User: The target is calcium/calmodulin-dependent protein kinase II association-domain domain-containing protein.

Target sequence: MILSETQQIIKIIETFFETGKTKNFAPLREIQLNDSAFSSFSDMPPYDLKDYTTSMVLEELRFVSISDYDYQIKNPKISIFGETAIVAFELQQKGMLVDNKAYTGEYITIQGRATFVLVKKPTWKIVHIHLSKIKE

Starting antibody Fv, numbered sequentially along each chain: VH: QVQLVQSGAEVKKPGASVKVSCKASGYNPLHTSSNWMRQAPGQGLEWMGWIAWDDRSTTYADKFQGRVTFTLDTSISTAYMELSRLRSDDTAVYYCARDDIILYDLDYWGQGTLVTVSS VL: DVVMTQSPLSLPVTLGQPASISCRSSQSLQNSIGFNFLHWYLQKPGQSPQLLIYLGLLRYSGVPDRFSGSGSGTDFTLKISRVEAEDVGVYYCMQGFKSRRTFGQGTKLEIK

Reply: All structures and binding effects here are predictions from modelled interfaces, not measurements.

User: What happens in the first step, with heavy-chain I101L and light-chain Y54K?

Reply: Predicted affinity falls, so the start remains the parent sequence. One edit reshapes a hydrophobic CDR-H3 side chain, and the other replaces a framework aromatic ring with a positive charge. Neither design has a reliably modelled binding position, so contacts cannot explain the loss.

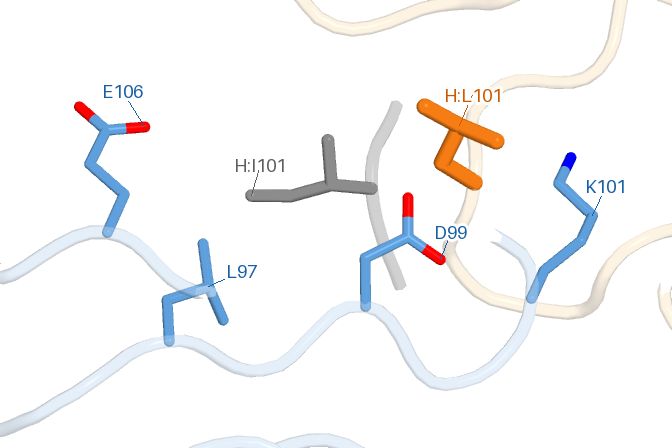
Heavy-chain I101L is shown with the old side chain gray, the new one orange, and target L97, D99, K101 and E106 blue. Here and below, any dashes link polar atoms that lie close in one sampled model; only those that persist from model to model count as bonds in the text.

User: What about light-chain L58G?

Reply: It is predicted to be damaging and is dropped. Glycine removes a hydrophobic side chain from CDR-L2 and may loosen the loop, but the antibody's placement is too uncertain to say whether either matters.

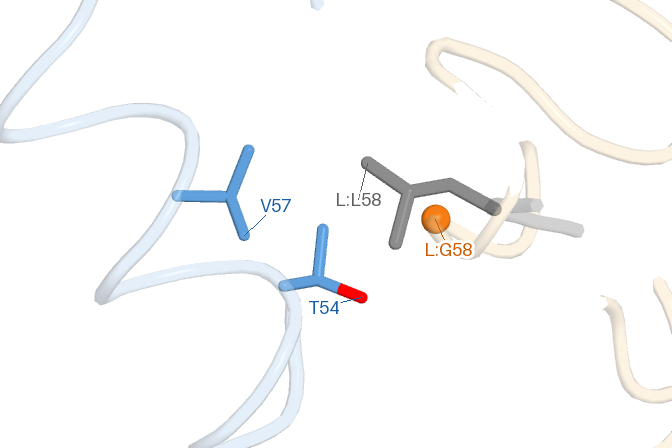
Light-chain L58G is shown with target T54 and V57.

User: And light-chain K98I with S99E?

Reply: Predicted affinity falls, and the parent sequence stays. The pair makes CDR-L3 more negative by removing a lysine and adding a glutamate. There is still no dependable interface from which to read a cause.

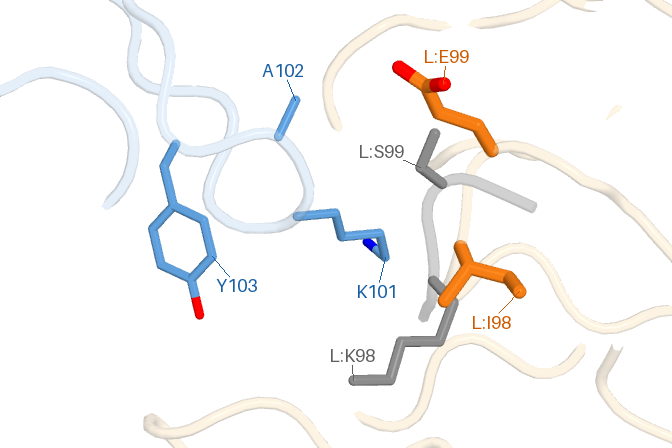
Light-chain K98I and S99E appear with target K101, A102 and Y103.

User: How do light-chain I33R and F35I fare?

Reply: They are predicted to be tolerated, without a gain, and are not kept. CDR-L1 acquires a charge and loses an aromatic ring, while the binding position remains unresolved. Both edits could be neutral, or their effects could cancel.

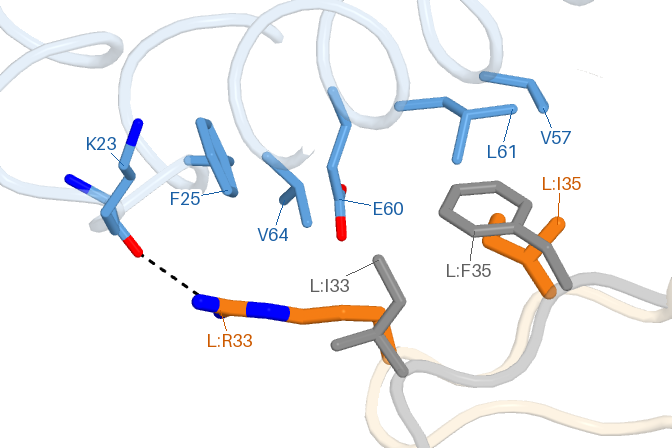
Light-chain I33R and F35I are shown with target F25, V57, E60, L61 and V64.

User: What if light-chain F35I is paired with light-chain R101P?

Reply: Predicted affinity rises sharply, and this becomes the parent sequence. The antibody now has a well-defined placement, with light-chain I35 against target V57 and L61, a hydrophobic helical surface suited to isoleucine. Light-chain P101, in CDR-L3, makes no consistent target contact. Removing the arginine may help, but this step does not separate the two edits.

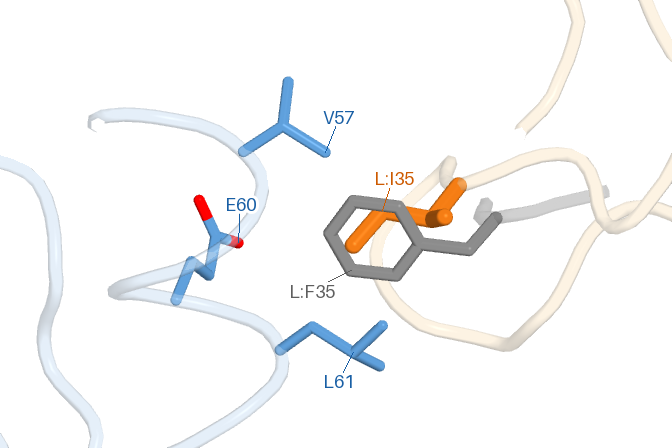
Light-chain F35I appears with target V57, E60 and L61.

User: What does light-chain P101D do from there?

Reply: It is predicted to be advantageous and is carried forward. Where proline had no stable partner, aspartate forms a salt bridge with target K101. That pairing probably explains the gain, and suggests that the original arginine repelled this lysine. Packing also appears elsewhere: heavy-chain H31 with target L97, light-chain I33 with target F25, and light-chain L58 with target L58.

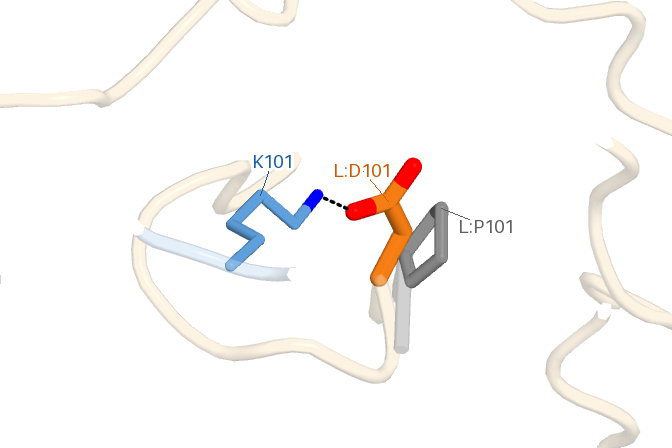
Light-chain P101D is shown with target K101.

User: How about heavy-chain N28Y with light-chain L55T?

Reply: Predicted affinity falls steeply, so both are discarded. In the parent sequence, heavy-chain N28 in CDR-H1 has no regular target contact, while light-chain L55 in CDR-L2 grazes target V57, L58 and L61. The variant can no longer be placed reliably. A smaller, more polar threonine may suit that hydrophobic patch poorly, though the bulky tyrosine could also be responsible.

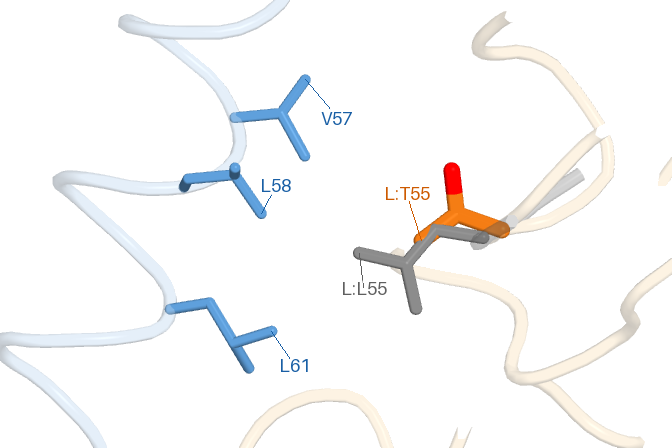
Light-chain L55T appears with target V57, L58 and L61.

User: What is the effect of light-chain G96E?

Reply: The edit is predicted to be damaging, and glycine stays. The backbone of this CDR-L3 glycine hydrogen-bonds to target K101, whereas the glutamate only brushes that lysine. Light-chain K98 also loses its backbone hydrogen bond to it, and light-chain Y54 loses its packing against target L58. The long side chain may distort the loop, costing more than its complementary charge offers.

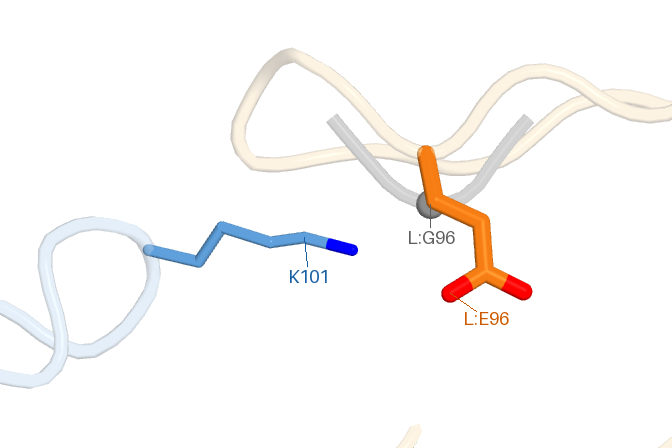
Light-chain G96E is shown with target K101.

User: And heavy-chain I101N together with light-chain G96Y?

Reply: There is a large fall in predicted affinity, leaving the parent sequence in place. Heavy-chain I101 rests against target L97 and D99, and light-chain G96 bonds to target K101, but with these edits the binding position becomes uncertain. Asparagine may sacrifice hydrophobic packing and tyrosine may crowd the lysine; their shares of the loss are unknown.

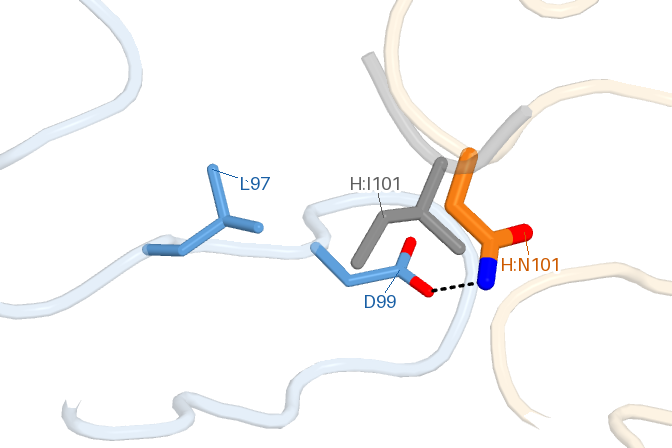
Heavy-chain I101N appears with target L97 and D99.

User: What follows from heavy-chain L30R and D99E?

Reply: Predicted affinity rises, and both join the parent sequence. In CDR-H1, a leucine that scarcely reaches target E106 becomes an arginine salt-bridged to it. In CDR-H3, an aspartate with no stable target contact becomes a glutamate salt-bridged to target K101, probably because the extra methylene supplies the reach. Either bridge, or both, could account for the gain.

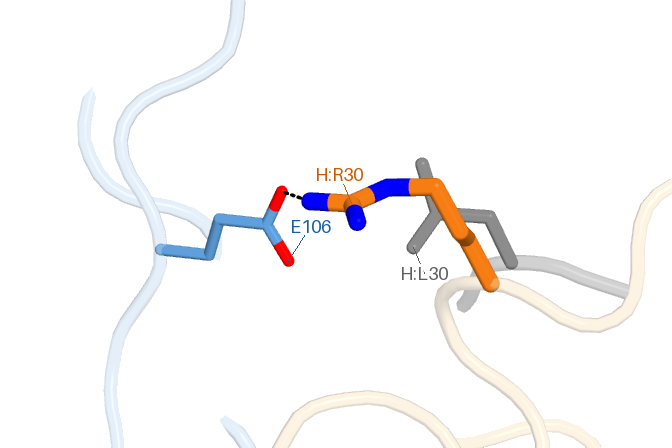
Heavy-chain L30R is shown with target E106.

User: What about heavy-chain E99S with light-chain Y54R?

Reply: The pair is predicted to be severely damaging and is dropped. Serine, short and neutral, gives up the salt bridge to target K101. The framework tyrosine lightly contacts target P46, T54 and L58, and arginine retains only the faint P46 contact. The lost bridge is a plausible cause, but both steps that put a positive charge at light-chain position 54 fare poorly, so that may contribute.

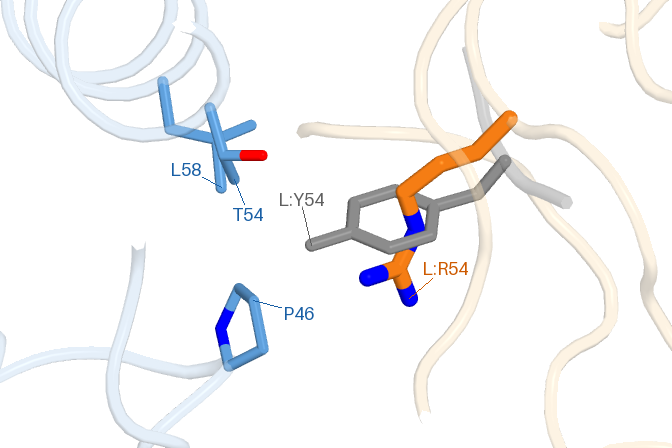
Light-chain Y54R appears with target P46, T54 and L58.

User: How do heavy-chain D100F and light-chain S61K compare with the parent sequence?

Reply: Predicted affinity is about level, so neither is kept. In CDR-H3, phenylalanine turns a marginal contact with target P45 into proper packing. In CDR-L2, however, lysine only skims target D48, which serine sits against, and no salt bridge forms. The backbone hydrogen bond from light-chain K98 to target K101 also disappears. The gains and losses may offset each other.

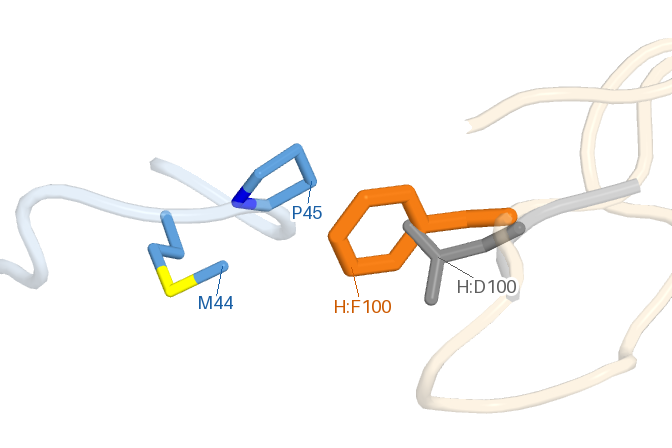
Heavy-chain D100F is shown with target M44 and P45.

User: What happens with heavy-chain D54N and D55S?

Reply: These CDR-H2 edits are predicted to be advantageous and enter the parent sequence. Heavy-chain D54 holds a negative charge near target E106, and the similarly sized, neutral asparagine hydrogen-bonds to it instead. Serine settles against target T104, which the old aspartate hardly reaches. Heavy-chain H31 loses its packing with target E106. Relief of repulsion is a likely benefit, although neither edit is tested alone.

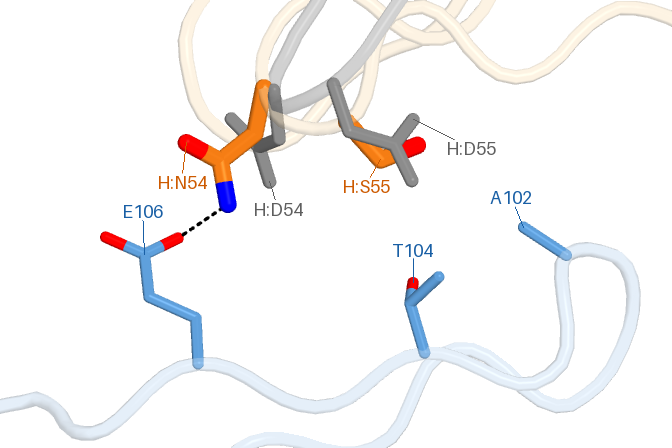
Heavy-chain D54N and D55S appear with target A102, T104 and E106.

User: And light-chain G96S with F97E?

Reply: They are predicted to be tolerated, and the parent sequence is unchanged. Serine preserves the backbone hydrogen bond to target K101, suggesting that a small side chain fits at light-chain position 96. Next door, glutamate loses phenylalanine's glancing contact with the same lysine, apparently at little cost.

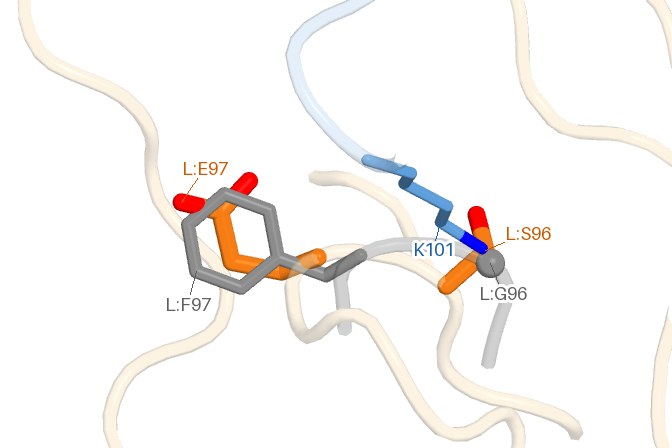
Light-chain G96S and F97E are shown with target K101.

User: What do heavy-chain E99R and light-chain N31D do?

Reply: Predicted affinity falls, and neither is retained. Arginine replaces the salt bridge to target K101 with weak contacts to target D99 and K101. In CDR-L1, aspartate loses asparagine's slight contact with target L61, and elsewhere heavy-chain I102 stops packing against target M44. The result fits a preference for an acid at heavy-chain position 99, though the second edit prevents a firm assignment.

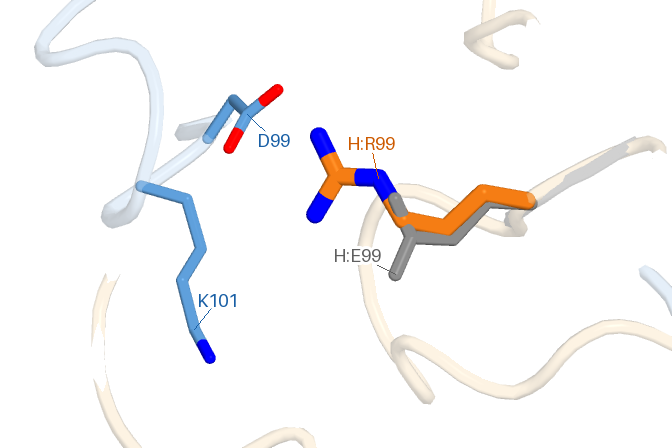
Heavy-chain E99R appears with target D99 and K101.

User: How about light-chain I35L with G96E?

Reply: This combination is predicted to be damaging and is set aside. Leucine covers target V57 and L61 as isoleucine does, but glutamate again forfeits the backbone hydrogen bond to target K101. Heavy-chain Y104 gains a hydrogen bond to that lysine's backbone, while packing is lost between heavy-chain I102 and target M44, light-chain F37 and target L61, and light-chain L58 and target L58. G96E is the likelier cause, since it also lowers predicted affinity alone.

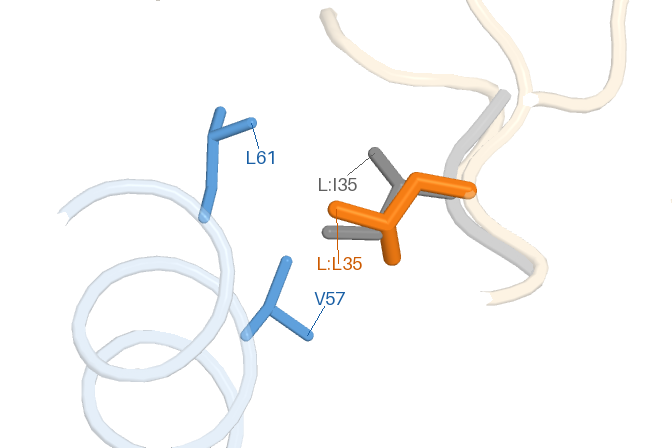
Light-chain I35L is shown with target V57 and L61.

User: What comes of heavy-chain S57D and light-chain S99M?

Reply: Predicted affinity holds roughly steady, so the parent sequence stands. In CDR-H2, aspartate keeps serine's faint contact with target A102 and adds another with T104. In CDR-L3, methionine trades a marginal contact with target K101 for packing against target Y103. Heavy-chain S55 loses its packing with target T104, which may cancel any benefit.

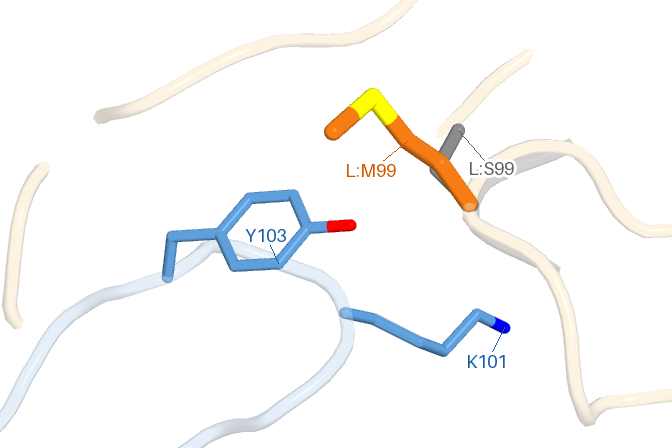
Light-chain S99M appears with target K101 and Y103.

User: Which design ranks best overall?

Reply: It carries heavy-chain L30R, D54N, D55S and D99E, with light-chain F35I and R101D, the latter by way of proline. Its predicted affinity is far above the start's, and its interface is modelled with confidence.

Final sequence: VH: QVQLVQSGAEVKKPGASVKVSCKASGYNPRHTSSNWMRQAPGQGLEWMGWIAWNSRSTTYADKFQGRVTFTLDTSISTAYMELSRLRSDDTAVYYCAREDIILYDLDYWGQGTLVTVSS VL: DVVMTQSPLSLPVTLGQPASISCRSSQSLQNSIGINFLHWYLQKPGQSPQLLIYLGLLRYSGVPDRFSGSGSGTDFTLKISRVEAEDVGVYYCMQGFKSRDTFGQGTKLEIK

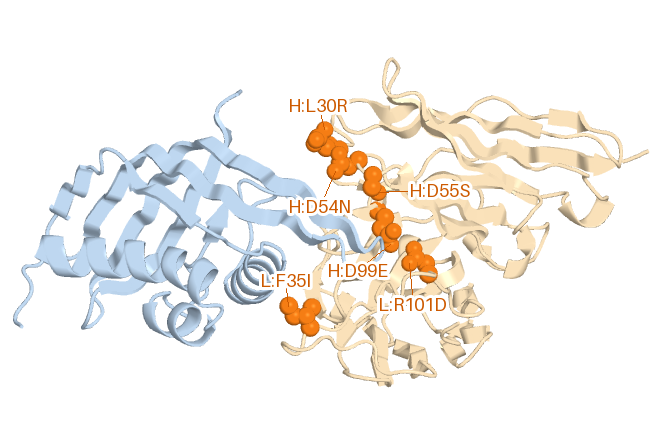
The whole final complex shows the target in pale blue, the antibody in pale orange, and side chains that differ from the start as orange spheres.

User: What does this target want from a binder?

Reply: The predictions favor surrounding target K101 with acids that can reach it, heavy-chain E99 and light-chain D101, supported by backbone hydrogen bonds from light-chain G96 and K98. The aromatic heavy-chain W50 and Y104 also lie against this lysine.

They favor hydrophobic cover along the target helix bearing V57, L58 and L61, supplied by light-chain I33, I35, F37, Y54, L55 and L58, with heavy-chain I101 and I102 extending it to target L97. Around target E106, they prefer a positive charge at heavy-chain position 30 and a neutral hydrogen-bond donor at 54, with a small residue at 55 against target T104.

They disfavor large side chains at light-chain position 96 and glycine at light-chain position 58. Less certainly, because the evidence comes from paired edits, they argue against serine or arginine at heavy-chain position 99, an acid at heavy-chain position 54, positive charges at light-chain positions 54 and 101, and polar replacements for light-chain L55 or heavy-chain I101.